Student: What draws the eye in this site is one tyrosine on a target helix, with several binder side chains crowded around it. The target is a death-on-curing family toxin from Gammaproteobacteria, part of a type II toxin-antitoxin system. The binder is a 63-residue minibinder.
Target sequence: MNYVLLSVDHVIAVHDYILDTHELQGFAGGKSLDGALGRVENRLNYGLIQDVYSLAASYAAAISQARCFNDGNKRTAFQVMDLLLELNNASMDWEIESVGQKIIMLAQTKIDEEEFANWLRKEATKRSS
Starting binder: MTKSEEQIAMNVPKLIDYLREIAKDDPEIQEKLEEIIENAPKISSAEAKLQLLDLMPEFKKSQ

Folding the sequences together gives this model.
Amino acid sequence: MNYVLLSVDHVIAVHDYILDTHELQGFAGGKSLDGALGRVENRLNYGLIQDVYSLAASYAAAISQARCFNDGNKRTAFQVMDLLLELNNASMDWEIESVGQKIIMLAQTKIDEEEFANWLRKEATKRSS
Amino acid sequence: MTKSEEQIAMNVPKLIDYLREIAKDDPEIQEKLEEIIENAPKISSAEAKLQLLDLMPEFKKSQ
């Protein structure tokens, strides 16, 4: 099964767009987006990503927790996750406040990636019924 | 349109507006942008977003 993936350059472009429409802030030193997305790729290669929802959750966790940007990490995580799902034929119609709260909890590690993926699957089941 | 939708939503029209503004003095980037805009109705929203995002690294190289 081959997914359409988003590169480091795609994530940076999303972040730059988000930040430029509000406030300019510099790239955070000492954080590695390459490393964070490399972890997602490793999980794919070792068969740890079950479906597109696990993949989307891995991207959201990687971006929101790596804090590779000074600002906009959570919003970047959301936008990348949403685009990834759309590219892989799993578009979601979000309740904005609900997804915002879940991403905050994921970024704070109050829920883990598996719990976030399960929430995504429940949301997708509501849409497909 | 609520502020929540505006703050979270990344969409093709807003990406185009952003790229027009940051590349307003770059004819090569403007030409590529117009090609994407012309093709946008023939492809999915997600594919259009990818093409627009791919243009951003080229803009930075030309600066």
Which tyrosine is it, and what surrounds it?

Tutor: It is the target's Tyr17. In the starting model, the binder's Met10, Leu15 and Tyr18 all pack against it. Binder helix 3 covers the neighbouring surface: Leu53 lies on the target's Ala13 and Val14, Leu50 on His10, while Lys49 pairs with Glu86 and Lys60 with Asp16. The structures and the changes in binding are all computed predictions, not measurements.

Student: Start with Q7R, in the binder's first loop. Gln7 has no steady contact with the target. What does arginine do?

Tutor: It is predicted to leave binding about the same, so the incumbent, still the starting design, stays. Arg7 now packs on the target's Ile96. That is probably a modest gain, since a charged side chain has little to offer an oily one.

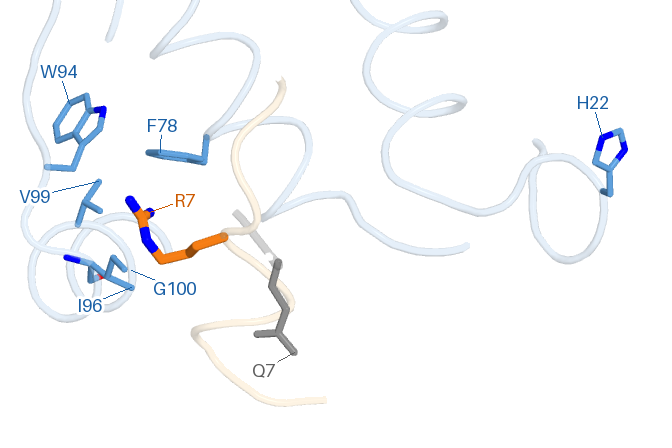
Q7R, old side chain gray and new one orange, with target residues including Phe78, Trp94 and Ile96 in blue. Throughout, dashed lines are the polar contacts of just the one model drawn; a bond that most other predictions lack is treated as absent in the text.

Student: Now L15A, on binder helix 1. Leu15 packs on the target's Tyr17. What if it shrinks?

Tutor: The modelled interface deteriorates, and the incumbent stays. Ala15 only grazes Tyr17, and the whole pose shifts. Met10 loses its packing on the target's Val14, and Ala46 its backbone hydrogen bond to Glu86. Alanine is probably too small to cover the tyrosine ring.

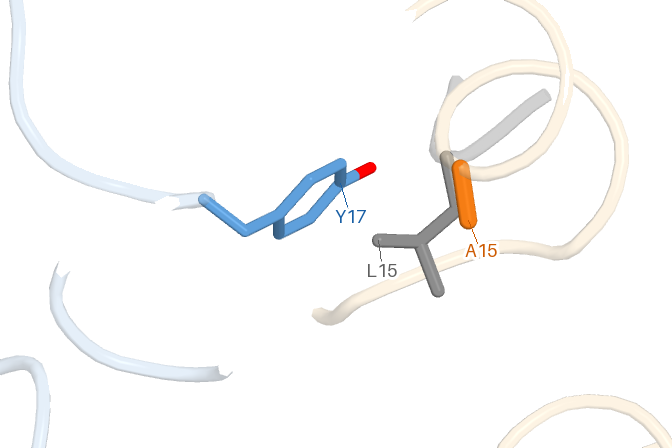
L15A beside the target's Tyr17.

Student: Then go the other way at the same position, with L15W. Does a large aromatic suit Tyr17?

Tutor: This mutation is predicted to diminish binding, so Leu15 is kept. The model gives no reliable placement for the variant, so its contacts can't be read. Tryptophan's bulk may simply be too much for the space leucine fills.

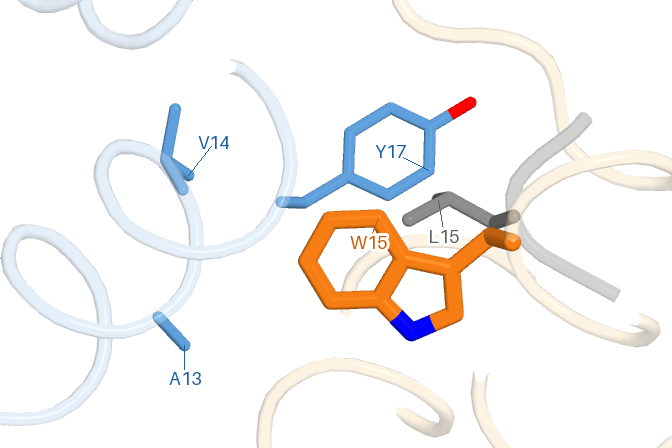
L15W near the target's Ala13, Val14 and Tyr17.

Student: What about K49V on binder helix 3? Lys49 packs on the target's Leu83 and forms a salt bridge with Glu86.

Tutor: Binding is predicted to diminish, and the variant is dropped. Val49 still packs on Leu83, but it has no charge to offer Glu86. The backbone hydrogen bonds from Met10 to Gln79 and from Ala46 to Glu86 disappear too. The lost salt bridge is a likely part of the cost.

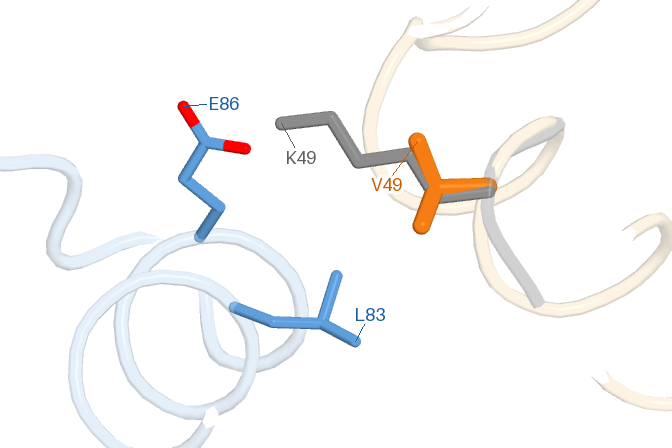
K49V near the target's Leu83 and Glu86.

Student: Next is a pair on the same helix, A46L/L50Y. Ala46 sits against the target's Glu86 and Leu87, with a backbone hydrogen bond to Glu86, and Leu50 packs on His10.

Tutor: The modelled interface deteriorates badly, and the incumbent holds. No trustworthy pose emerges. Both side chains grow, so crowding is a plausible cause, but the pair can't show which mutation does the harm.

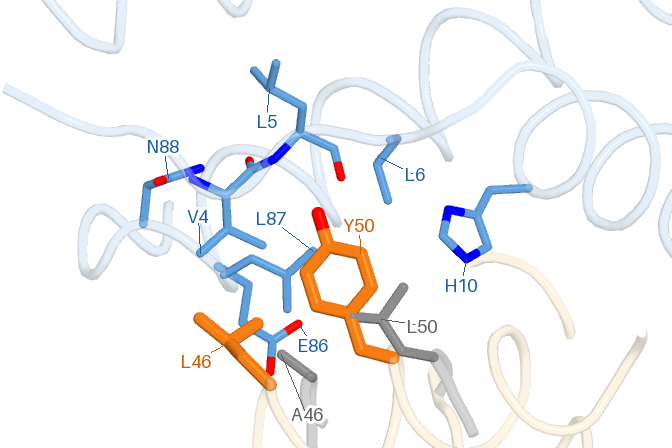
A46L/L50Y laid onto the earlier design's pose, near the target's His10, Glu86 and Leu87.

Student: Back to position 15 with L15S. This is small like alanine, but polar. How does it fare?

Tutor: Very poorly: a large drop in binding is predicted, and Leu15 stays. Again the pose is too uncertain to read contacts from. Serine is both small and polar, so it probably makes a poor partner for the tyrosine ring that leucine covers.

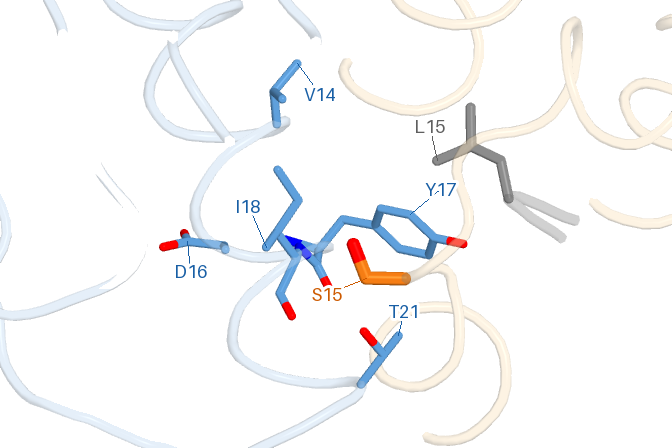
L15S laid onto the earlier design's pose, near the target's Val14 and Tyr17.

Student: Consider P57A, towards the end of binder helix 3. Pro57 makes no steady contact with the target.

Tutor: This one is predicted to boost binding, and it becomes the new incumbent. Ala57 itself only brushes the target's Asp9, but the binder's Lys61 gains a salt bridge with that same aspartate. Alanine generally suits a helix better than proline, which may help this end of the binder settle.

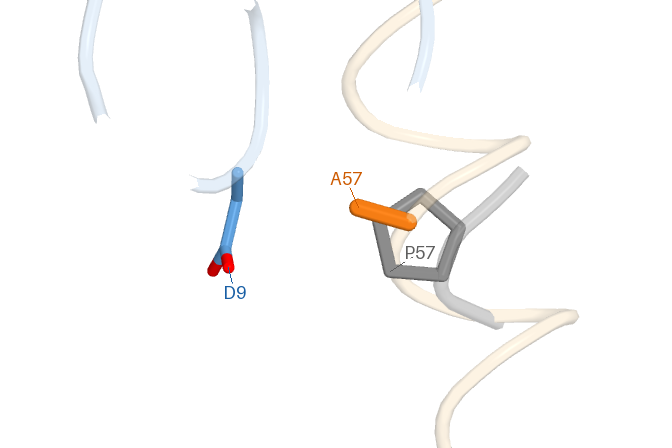
P57A near the target's Asp9.

Student: With Ala57 in place, try M10R. Met10 is in the loop, packing on the target's Val14, Tyr17, Gln79 and Leu83, with a backbone hydrogen bond to Gln79.

Tutor: Binding is predicted to fall sharply, so methionine stays. Arg10 does find partners: a salt bridge with the target's Asp82 and a hydrogen bond to the backbone of Met92. But the pose shifts, and Ala46, Lys49 and Leu50 lose their packing on Glu86, Leu83 and His10. The new charged contacts probably don't repay the lost oily ones.

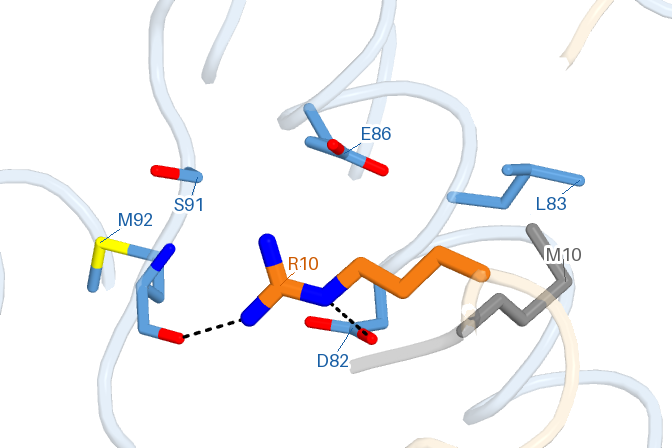
M10R in its new pose with the old binder laid over it, near the target's Asp82, Glu86 and Met92.

Student: Now D54S, on binder helix 3. Asp54 hydrogen-bonds to the target's His10. Can serine stand in?

Tutor: Yes, and the modelled interface improves, so D54S is carried forward. Ser54 keeps the hydrogen bond to His10, so the listed contacts don't explain the gain. One possibility is charge: the target's Asp9 and Asp16 make this area acidic, and serine removes a negative charge from the binder.

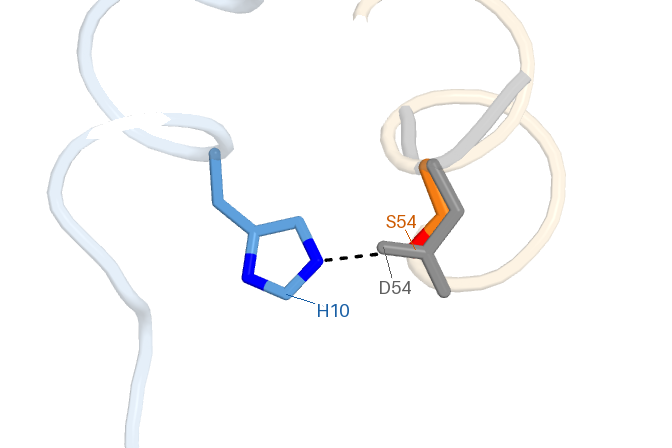
D54S near the target's His10.

Student: Next comes I22K/K49R. Ile22, on binder helix 1, has no steady target contact, while Lys49 holds Leu83 and Glu86.

Tutor: Together they are predicted to boost binding, and the double variant becomes the incumbent. Lys22 forms a salt bridge with the target's Asp20. Arg49 keeps both the packing on Leu83 and the salt bridge with Glu86. The backbone hydrogen bonds from Met10 and Ala46 are lost, yet the balance is favourable. The new salt bridge is a likely contributor, though the two mutations were never separated.

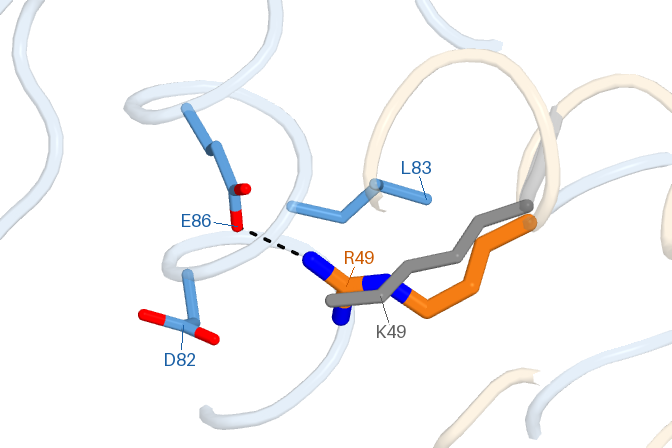
K49R near the target's Asp82, Leu83 and Glu86.

Student: What about E6Y in the first loop? Glu6 has no steady contact with the target.

Tutor: A large loss of binding is predicted, and the incumbent stays. Oddly, Tyr6 gains contacts, packing on the target's Phe78 and Ile96 with a backbone hydrogen bond to Gln79. Those contacts don't account for the result; they only show that added contact needn't mean better predicted binding.

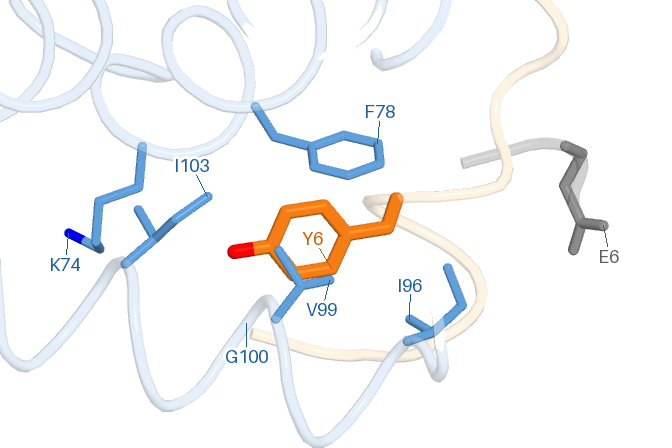
E6Y in its new pose with the old binder laid over it, near the target's Phe78 and Ile96.

Student: Q7R returns on this newer background, paired with a helix 2 mutation: Q7R/Q30M. Neither glutamine touches the target steadily.

Tutor: Predicted binding is essentially unchanged, and neither mutation is kept. Arg7 now reaches the target's Asp82 and Glu86 through salt bridges, and hydrogen-bonds to Ser91 and the backbone of Met92. Met30 touches nothing. Why so many polar contacts bring no gain isn't clear from the model.

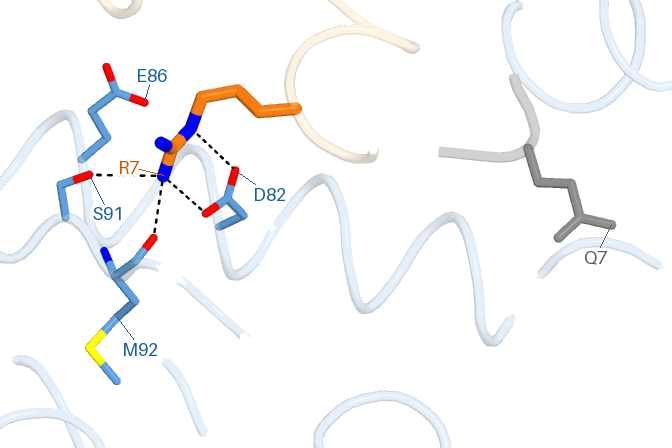
Q7R from the double variant, with the old binder laid over the new pose, near the target's Asp82, Glu86, Ser91 and Met92.

Student: And D25N, in a binder loop, away from the target?

Tutor: It is predicted to make no real difference, and the incumbent remains. Neither Asp25 nor Asn25 has a steady target contact, so removing this charge probably has little to act on.

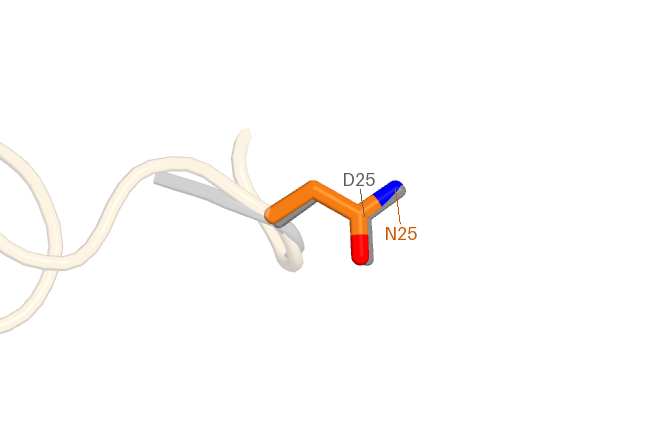
D25N, with no target residue close enough to be drawn.

Student: The incumbent has changed since L15A was first tried. What does L15A do now?

Tutor: The interface is predicted to deteriorate severely, so Leu15 stays. Ala15 loses steady contact with the target's Tyr17. Met10 comes off Val14 and Gln79, and Met56 off Ala13. Arg49 gains a salt bridge with Asp82, which evidently doesn't compensate. The likely reason is the same as before: too little side chain over the ring.

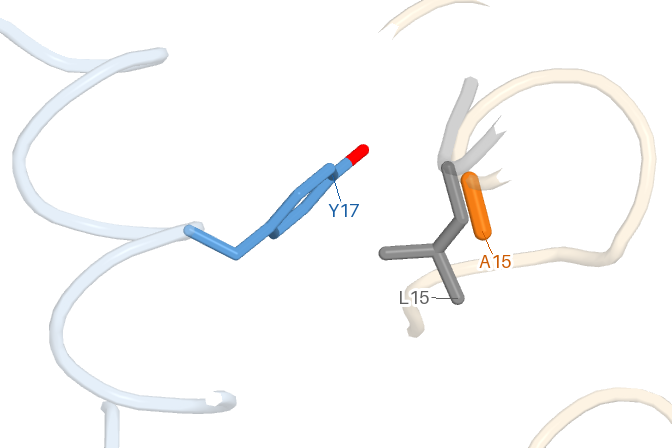
L15A on the newer background, beside the target's Tyr17.

Student: Could an arginine nearby offset that, as in Q7R/L15A?

Tutor: Not in the prediction: binding again drops heavily, and the pair is rejected. Arg7 finds no steady partner this time, and Ala15 scarcely meets Tyr17. Leu53 gains packing on the target's His10 and Met56 on Tyr17, but Met10 loses Val14 and Gln79. The small alanine again looks like the weak point.

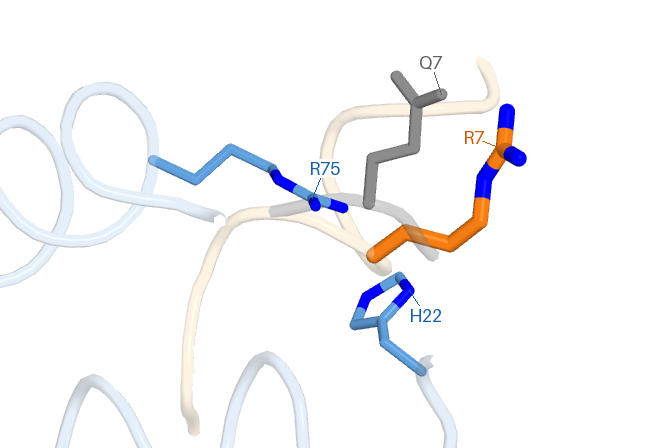
Q7R from the double variant, near the target's His22 and Arg75.

Student: And I8S/L15A? Ile8, in the loop, lightly touches the target's His22 and Gln79.

Tutor: Binding is predicted to diminish, though less severely than with L15A alone, and the incumbent stays. Ser8 makes a backbone hydrogen bond to Gln79, as does Met10, but the packing of Met10 on Val14 and of Met56 on Ala13 is lost. Serine may soften the damage slightly; without I8S on its own, that stays a guess.

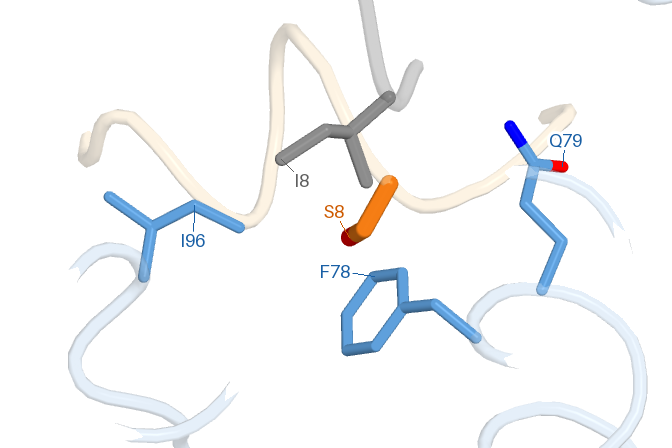
I8S from the double variant, near the target's Phe78, Gln79 and Ile96.

Student: Try a gentler trim at two positions, L15V/L50V. Leu15 packs on Tyr17, and Leu50 on His10 and Leu87.

Tutor: The modelled interface deteriorates, so both leucines stay. Val15 still packs on Tyr17, but Val50 trades the target's His10 for Leu83 as the pose shifts. Valine is oily but shorter, and that lost reach may matter. The pair doesn't reveal which position suffers more.

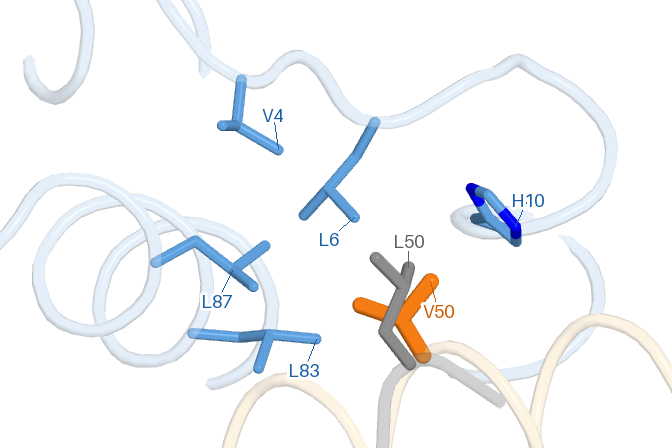
L50V from the double variant, near the target's His10, Leu83 and Leu87.

Student: What does Q30M do by itself?

Tutor: Nothing appreciable: predicted binding holds level, and Gln30 is kept. Neither side chain meets the target steadily, which probably explains the indifference.

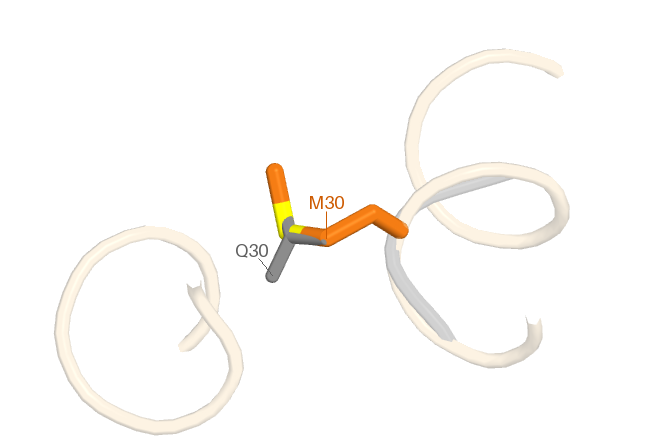
Q30M, with no target residue close enough to be drawn.

Student: And E47Q, on binder helix 3, where Glu47 just grazes the target's Leu87?

Tutor: It too is predicted to leave binding about where it was, so the incumbent stands. Gln47 grazes Leu87 just as lightly. Losing the charge probably matters little beside an oily residue.

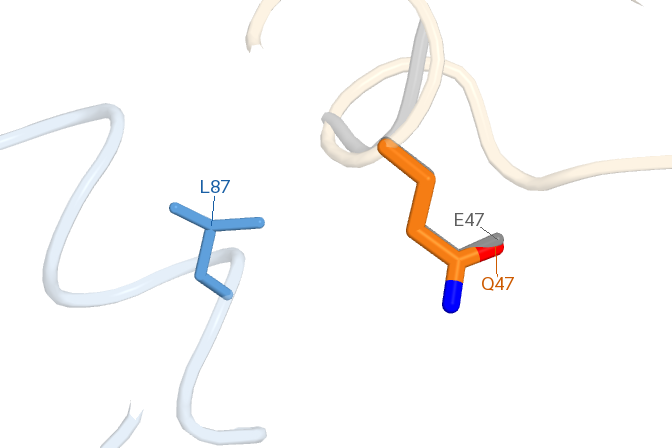
E47Q near the target's Leu87.

Student: Which design comes out on top, then?

Tutor: The incumbent set by I22K/K49R, which also carries P57A and D54S. Its predicted binding is far better than the starting design's, and its modelled interface is confident.
Best design: MTKSEEQIAMNVPKLIDYLREKAKDDPEIQEKLEEIIENAPKISSAEARLQLLSLMAEFKKSQ

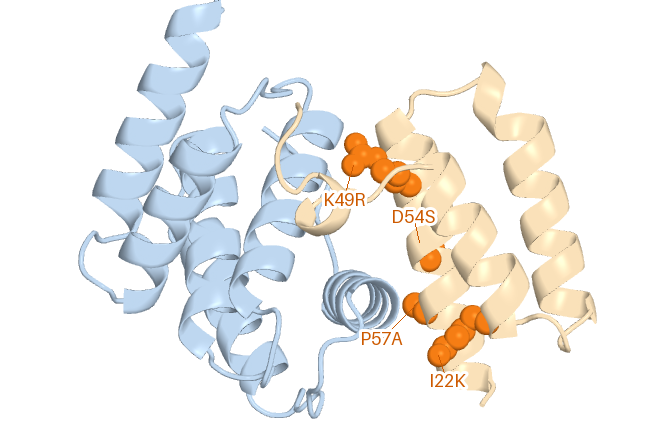
The whole final complex, target pale blue and binder pale orange, with the changed side chains as orange spheres.

Student: So what does this target want from a binder?

Tutor: The predictions favor an oily core ringed by positive charge. At the core, position 15 wants leucine over the target's Tyr17: alanine, serine and tryptophan each fare worse, and valine does too when paired with L50V. Position 10 wants methionine rather than arginine. Leu50 and Ala46 look worth keeping, though they were changed only in company. Leu53 and Met56 also pack on this surface, but were never varied.

Around that core, the target offers acids. Position 49 wants a long, positive side chain for Glu86; valine fails there, while arginine does well alongside I22K. Lysine at 22 can meet Asp20, with the same shared credit. Lys60 and Lys61 pair with Asp16 and Asp9. At 54, serine holds His10 without adding negative charge, and at 57 alanine is favored over proline.

What to avoid is shrinking or overfilling position 15, putting charge at position 10, and placing tyrosine at position 6. Nor should new contacts be trusted for their own sake: Arg7 and Tyr6 both gain them with no predicted benefit. Positions 25, 30 and 47 look indifferent to the changes tried, so they offer little leverage on predicted binding.